An isoleucine on an exposed strand marks this site on a bacterial Uma2 family endonuclease, offering a partner both a hydrocarbon side chain and a backbone ready to hydrogen-bond. The binder is a helical minibinder of 69 residues. All structures here are modeled, so every effect on binding is a prediction rather than a measurement.

Target sequence: MAETQVEVKRMTLEEVKQLNPDEQPGELVRGVFVPMSRPTIKHGFVAAKVVFLLMRYLERNPIGQVICNDAGFVLEQQIGTLRGPDVSVILNERIPAEGLPDDWWEGAPDLAVEIVSRTQNAHELARKALDYLQAGTKMVWVVDPESKTVAVYTPPNQIRILCEDEVLDGGDVLPGFQIKVGDLFK

Starting binder: MTLKEIYEKEGLTAYDPLEKVAEKVASEKGSSKSALEFFEKNAEAIALFFTEQGYSRYEYIQVIKLFKQ

Predicted structure:
């Protein structure tokens, strides 16, 4: 009788960097490699909306750079945590004079945006958001297309869940950024 | 008082209607606004408790929506 086993892959940051990301996409979470599945069309639609709204704001308020495509952020070096948020913002004050590196970012983004897949539970999402905050991220948006909500996490570990008719506010991170949550999903 | 302690005090389980859960938590915290603030300030612990009790992500969100009404 053959048993199906879930393999727990412990890796270092160096080992993850040697992977072919086209064949083995994923994250590293406290030394454990977590494979990433291909996102759905709805996930990509919402991600594009977020990027557009952030870029529109930043065109008029050029304080940072929008990053997407699950670009890597090294949140913790020793045991190793590498996250690829769906969308992120790094404020210009943290970008060196030579610009954005052609490499993973060493540290946390100022804003991290995670778009929920249907298989994630509430604790997994909360833990992921707190990993960003603990590493220095100033605000996390957890965007849920199924419930049409945005959970906004801010330090130290506060959440505010915004429904469709409520306003997503960029706070101190993106001063003056305001959009209706429902606009993300249509 | 933690969400676990409220459940123990009130005899709540994951089989109770979410409206009853929201009502009992709001009563314990003094109001729906206070219950919402409690959820907002204890996000991971509450999400973990709901996950351990077998609630879906949808049910967790529904309780929060009930506090906002």
């Amino acid at each position: 009788m053959a048993e199906t086993q879930v393999e727990v892959k412990r890796m270092t940051l160096e080992e993850v960097k040697q992977l072919n990301p086209d064949e083995q996409p994923g994250e590293l979470v406290r030394g454990v490699f977590v494979p990433m599945s291909r996102p759905t069309i709805k996930h990509g639609f919402v991600a594009a909306k977020v990027v557009f709204l952030l870029m529109r704001y930043l065109e008029r308020n050029p304080i940072g750079q929008v990053i997407c495509n699950d670009a890597g952020f090294v949140l913790e070096q020793q045991i190793g945590t590498l996250r690829g948020p769906d969308v992120s913002v790094i404020l210009n004050e943290r970008i060196p004079a030579e610009g954005l590196p052609d490499d993973w970012w060493e540290g946390a983004p100022d804003l991290a945006v995670e778009i929920v897949s249907r298989t994630q539970n509430a604790h997994e999402l909360a833990r992921k958001a707190l990993d960003y905050l603990q590493a220095g991220t100033k605000m996390v948006w957890v965007v849920d297309p199924e419930s049409k909500t945005v959970a906004v996490y801010t330090p130290p570990n506060q959440i505010r869940i915004l429904c469709e008719d409520e306003v997503l506010d960029g706070g101190d991170v993106l001063p003056g950024f305001q959009i209706k949550v429902g606009d993300l999903f249509k | 008082m933690t969400l676990k302690e409220i459940y123990e005090k009130e005899g709540l389980t994951a089989y109770d209607p979410l409206e009853k859960v929201a009502e009992k938590v709001a009563s314990e915290k003094g109001s729906s606004k206070s219950a919402l603030e409690f959820f907002e300030k204890n996000a991971e612990a509450i999400a973990l408790f709901f996950t351990e009790q077998g609630y879906s992500r949808y049910e967790y969100i529904q309780v929060i929506k009930l506090f906002k009404q």

The binder's third helix meets that isoleucine, the target's Ile159. Its fourth helix lies against the target helix bearing Ala122, His123 and Arg127, and its fifth crosses the target's Ile161 and nearby loops. Each variant is compared with the reference, the best design so far.

## Variant 1: positions 39, 61 and 68

Incorporating Phe39 to Met, Ile61 to Gln and Lys68 to Tyr is predicted to reduce affinity sharply. In the reference, the binder's Phe39 grazes the target's Ile159, and Ile61 rests on the target's Ile161. Lys68 hydrogen-bonds to the backbone of that same Ile161 and forms a salt bridge with the target's Glu166. The variant has no reliable bound arrangement, and no single swap can be blamed.

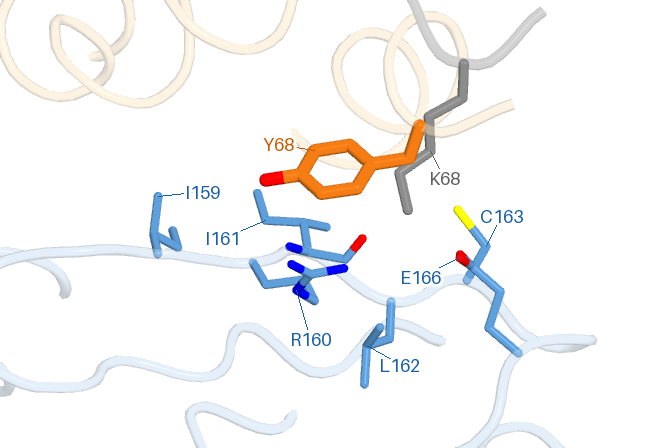
Lys68 to Tyr, overlaid on the reference pose near the target's Ile161, Cys163 and Glu166, with the old side chain gray, the new one orange and target residues blue. Throughout, dashed lines are the polar contacts of just the one model drawn; the text goes by what most predictions agree on, which may be fewer bonds.

## Variant 2: position 68

In comparison to the reference, the binder carrying Lys68 to Met shows a large predicted loss of affinity. Methionine has much of lysine's reach but no charged amino group to pair with the target's Glu166 or the Ile161 backbone. The complex becomes uncertain, suggesting that these polar links anchor the end of the fifth helix.

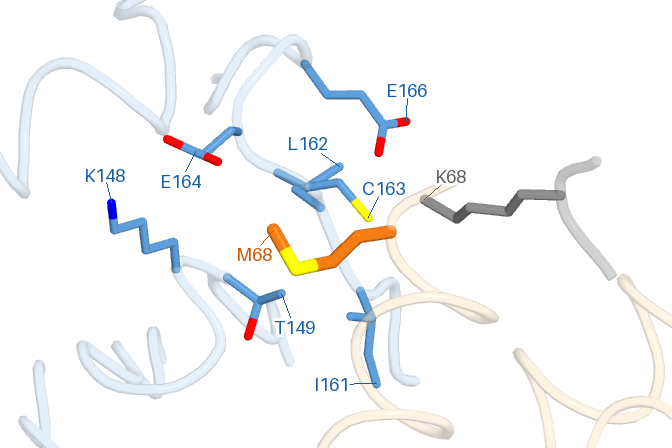
Lys68 to Met, overlaid on the reference pose beside the target's Ile161, Cys163 and Glu166.

## Variant 3: position 25

Per the model, Val25 to Glu probably lowers affinity greatly. This second-helix valine has no lasting contact with the target, so contacts do not explain why the variant finds no clear pose. The new charge may disturb the binder's own fold.

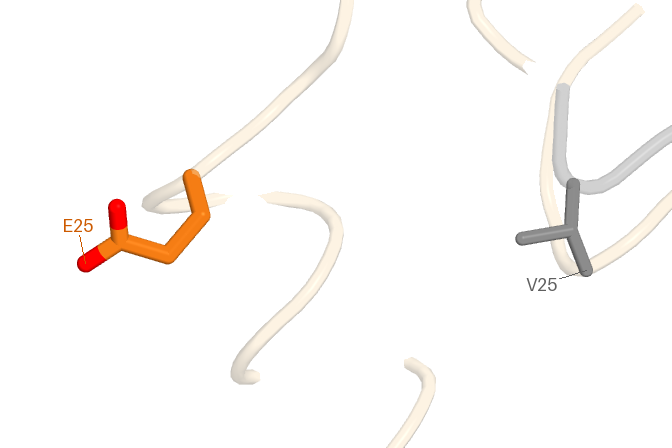
Val25 to Glu, overlaid on the reference pose, with no target residue near enough to draw.

## Variant 4: positions 39, 43 and 47

The variant with Phe39 to Val, Ala43 to Ile and Ala47 to Val is predicted to bind far less strongly. The two alanines of the fourth helix touch the target's Ile159 and Ala122, respectively, and no dependable complex emerges after the swaps. Branched side chains may crowd this close approach, though losing the phenylalanine ring could matter as much.

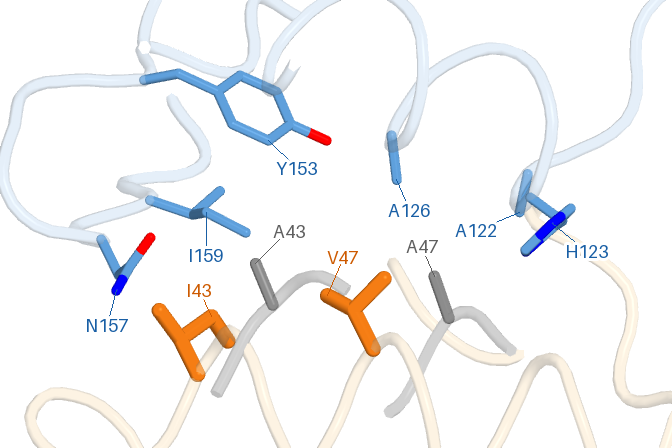
Ala43 to Ile and Ala47 to Val, with the target's Ala122, His123, Tyr153 and Ile159.

## Variant 5: position 64

Incorporating Ile64 to Leu is expected to leave affinity about the same. Either side chain sits against the target's Ile161, which apparently accepts both shapes of hydrocarbon. The binder's Glu44 also picks up contact with the target's Ala126, without evident benefit. The reference keeps isoleucine.

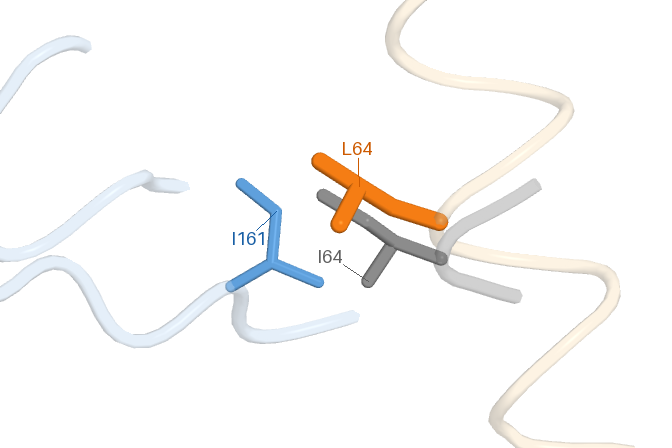
Ile64 to Leu, next to the target's Ile161.

## Variant 6: position 60

Relative to the reference, the binder carrying Tyr60 to Arg shows a predicted loss of affinity. Both fifth-helix side chains touch the target's Ala122, so the contacts alone do not account for it. A ring plausibly covers this nonpolar spot better than a flexible, charged chain.

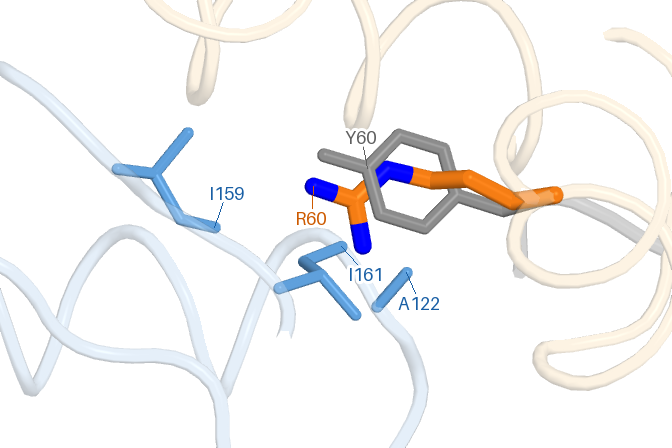
Tyr60 to Arg, near the target's Ala122, Ile159 and Ile161.

## Variant 7: positions 44, 60 and 64

Per the model, combining Glu44 to Lys, Tyr60 to Gln and Ile64 to Met probably lowers affinity steeply. The binder's Glu44 hydrogen-bonds to the target's His123, touches Leu130 and forms a salt bridge with Arg127. Lysine would bring like charges together, a plausible reason why the variant cannot be placed with confidence. The other swaps alter nonpolar contacts with the target's Ala122 and Ile161, however, so the cause is not isolated.

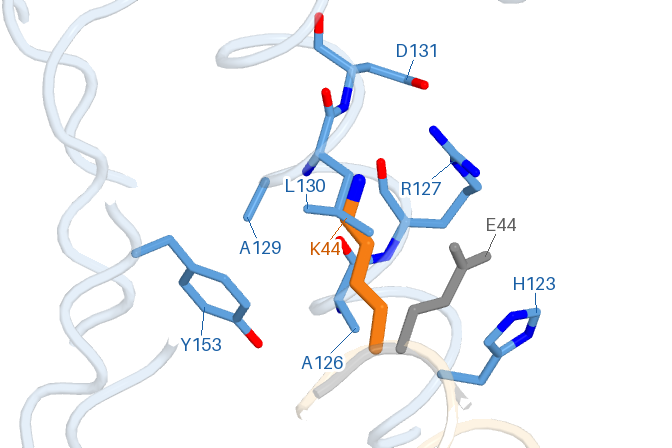
Glu44 to Lys, overlaid on the reference pose by the target's His123, Arg127 and Leu130.

## Variant 8: position 40

The Glu40 to Ile variant is expected to bind much less strongly. In the third helix, Glu40 lies against the target's Ile159 and Arg160, and its backbone hydrogen-bonds to that of Ile159. Isoleucine could in principle keep this bond, yet no convincing pose remains. The local geometry may depend on glutamate's shape or charge.

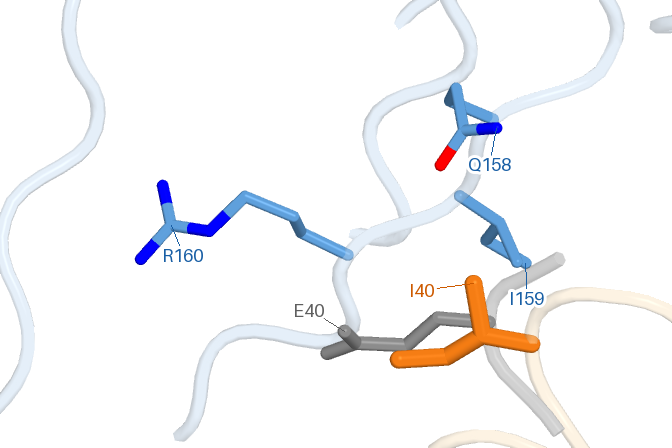
Glu40 to Ile, alongside the target's Gln158, Ile159 and Arg160.

## Variant 9: position 39

Incorporating Phe39 to Ser is predicted to reduce affinity severely. The ring only brushes the target's Ile159, too little to explain the loss of a defined complex. More likely it supports the binder's own packing, which fits the large predicted losses in both earlier variants that replace it.

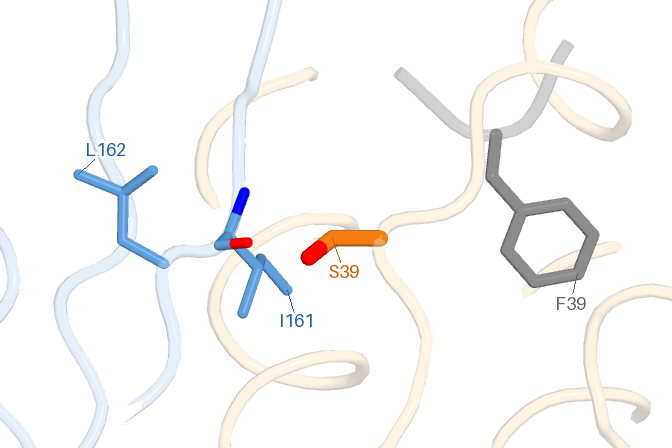
Phe39 to Ser, overlaid on the reference pose near the target's Ile161 and Leu162.

## Variant 10: position 47

Compared with the reference, the binder carrying Ala47 to Leu shows a computed loss of affinity. Alanine sits snugly on the target's Ala122, whereas leucine only skims Ala122, Ala126, Tyr153 and Ile159. The binder's Glu44 loses its hydrogen bond and packing with the target's His123, and Thr51 leaves the target's Asn121. New contacts from the binder's Arg57 and Tyr58 do not compensate. The larger side chain seems to prop the helices apart.

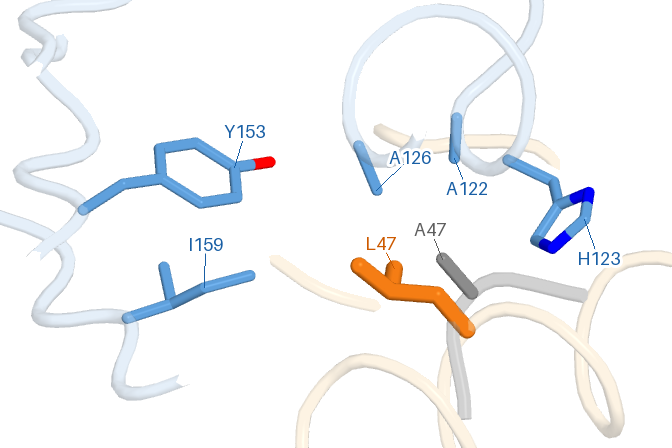
Ala47 to Leu, among the target's Ala122, His123, Ala126, Tyr153 and Ile159.

## Variant 11: position 43

Per the model, Ala43 to Pro probably boosts affinity. Where alanine touches only the target's Ile159, proline also reaches Tyr153 and Asn157. Its compact ring appears to fill this corner, and proline is often well tolerated near the start of a helix, as here. This variant becomes the reference.

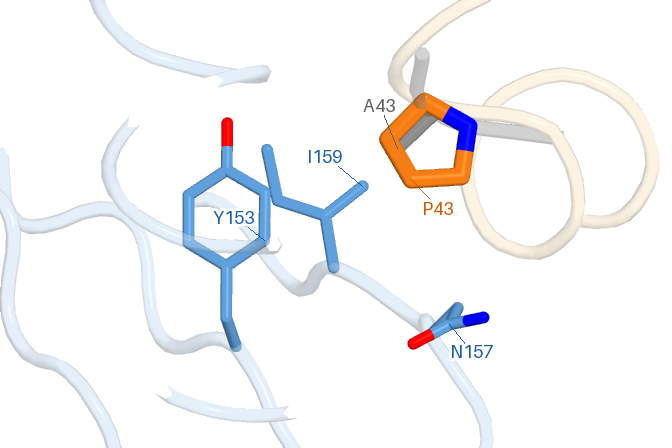
Ala43 to Pro, against the target's Tyr153, Asn157 and Ile159.

## Variant 12: positions 20, 51 and 57

The variant with Lys20 to Glu, Thr51 to Asp and Arg57 to Tyr is predicted to bind more strongly. Position 20, in the second helix, makes no stable target contact either way. In the fourth helix, Asp51 stays against the target's Asn121 and His123, trading threonine's hydrogen bond to the His123 backbone for one to Asn121.

In the fifth helix, Arg57 forms salt bridges with the target's Asp144 and Glu146 and hydrogen-bonds to the Gln120 backbone. Tyrosine gives these up and spreads across the target's Val116, Asn121, Ala122, Leu125 and Asp144. The binder's Tyr58 also gains contact with the target's Glu146 and Ser147, and Ala47 with His123. Covering nonpolar surface may outweigh the lost ion pairs, but credit cannot be divided among the swaps. All three enter the reference.

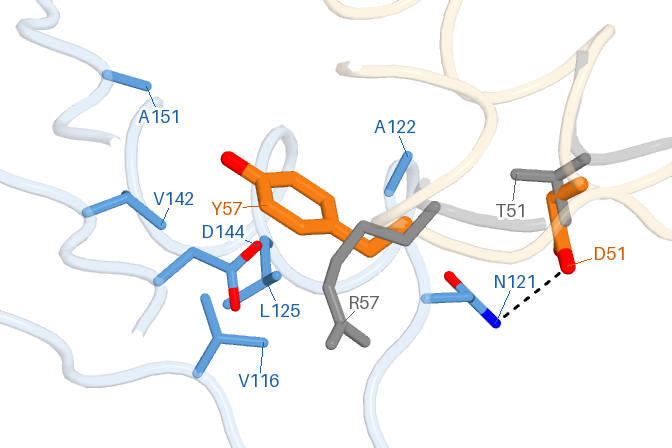
Arg57 to Tyr and Thr51 to Asp, with the target's Val116, Asn121, Ala122, Leu125 and Asp144.

## Variant 13: positions 40, 47 and 61

Incorporating Glu40 to Arg, Ala47 to Glu and Ile61 to Phe is expected to reduce affinity drastically. In the reference, these positions meet the target's Ile159, its Ala122 and His123, and its Ser147, Thr149 and Ile161, respectively. Every swap adds bulk, and no trustworthy pose results. Crowding at 47 would agree with the leucine variant, but any of the three could be responsible.

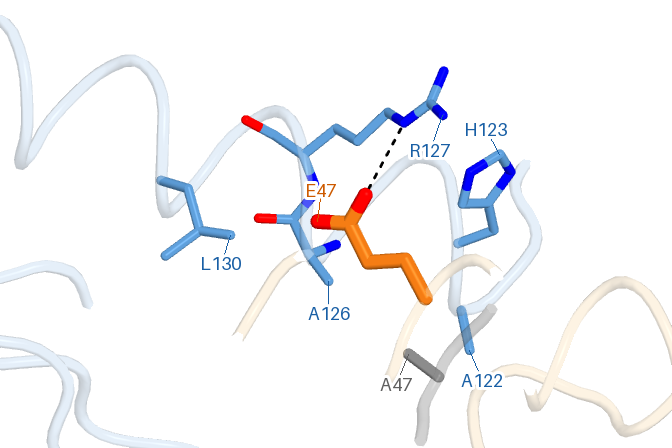
Ala47 to Glu, facing the target's Ala122, His123, Ala126 and Arg127.

## Variant 14: position 43

In comparison to the reference, the binder carrying Pro43 to Leu shows a predicted loss of affinity. Leucine keeps the target's Tyr153 and Ile159 and reaches Leu130, but lets go of Asn157 and Gln158. The backbone hydrogen bond from the binder's Glu40 to Ile159 also disappears. A compact residue apparently lets the two backbones approach more closely, and proline stays.

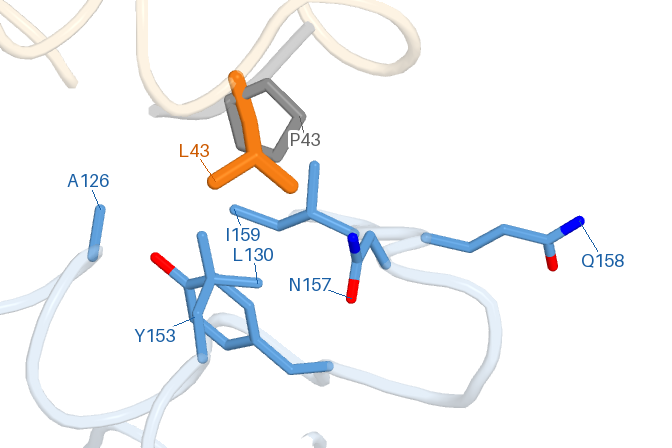
Pro43 to Leu, amid the target's Leu130, Tyr153, Asn157, Gln158 and Ile159.

## Variant 15: position 41

Per the model, Lys41 to Asn probably leaves affinity much as it is. The third-helix lysine lightly touches the target's Asn157 and Gln158, while asparagine hydrogen-bonds to Gln158. At the rim of an interface, such a bond may merely replace one to water. The reference retains lysine.

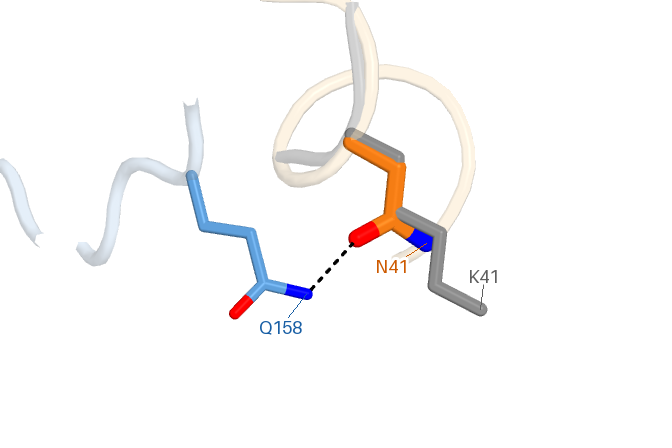
Lys41 to Asn, beside the target's Gln158.

## Variant 16: position 64

The Ile64 to Glu variant is predicted to bind far less strongly. A carboxylate replaces the hydrocarbon resting on the target's Ile161, and the model no longer settles on a complex. Since leucine is tolerated here, the likely cost is burying a charge against nonpolar surface.

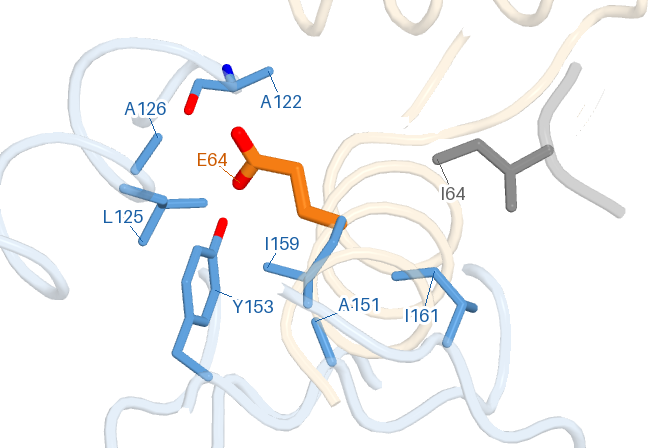
Ile64 to Glu, overlaid on the reference pose near the target's Leu125, Ile159 and Ile161.

## What the target asks of a binder

The best design is variant 12, which carries Lys20 to Glu, Ala43 to Pro, Thr51 to Asp and Arg57 to Tyr. Its interface is modeled with confidence, and it is predicted to bind far better than the starting binder.

Final binder: MTLKEIYEKEGLTAYDPLEEVAEKVASEKGSSKSALEFFEKNPEAIALFFDEQGYSYYEYIQVIKLFKQ

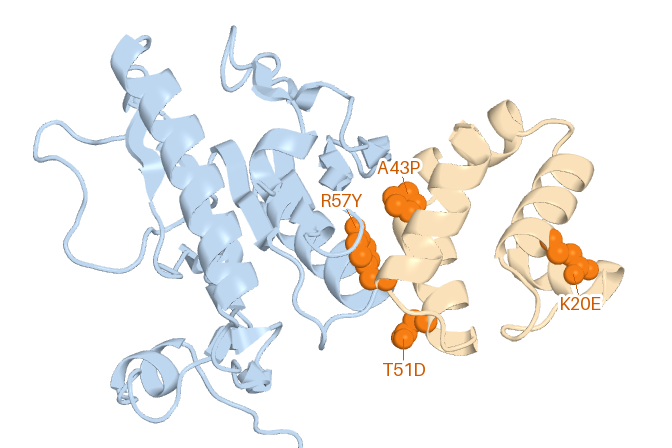
The final complex, with the target pale blue, the binder pale orange and side chains that differ from the start as orange spheres.

The predictions favor compact residues where the chains come closest: proline at binder position 43, by the target's Tyr153 and Ile159, and alanine at 47, by Ala122. They favor nonpolar cover nearby, with Tyr60 on the target's Ala122 and isoleucine or leucine at 64 on Ile161. The binder's Tyr57, over the target's Val116 and Leu125, and Asp51, bonded to Asn121, are supported only as a group with Glu20.

Among polar anchors, the models favor the binder's Glu40 at the target's Ile159 and Lys68 at Glu166 and the Ile161 backbone. The binder's Glu44, paired with the target's His123 and Arg127, and Ile61, on Ile161, also look worth keeping, though neither is tested alone.

The predictions argue against leucine at 43 or 47, isoleucine at 40, charge at 60 or 64, and removing the charge at 68. They also favor preserving Val25 and Phe39, which scarcely meet the target but may hold the binder in shape.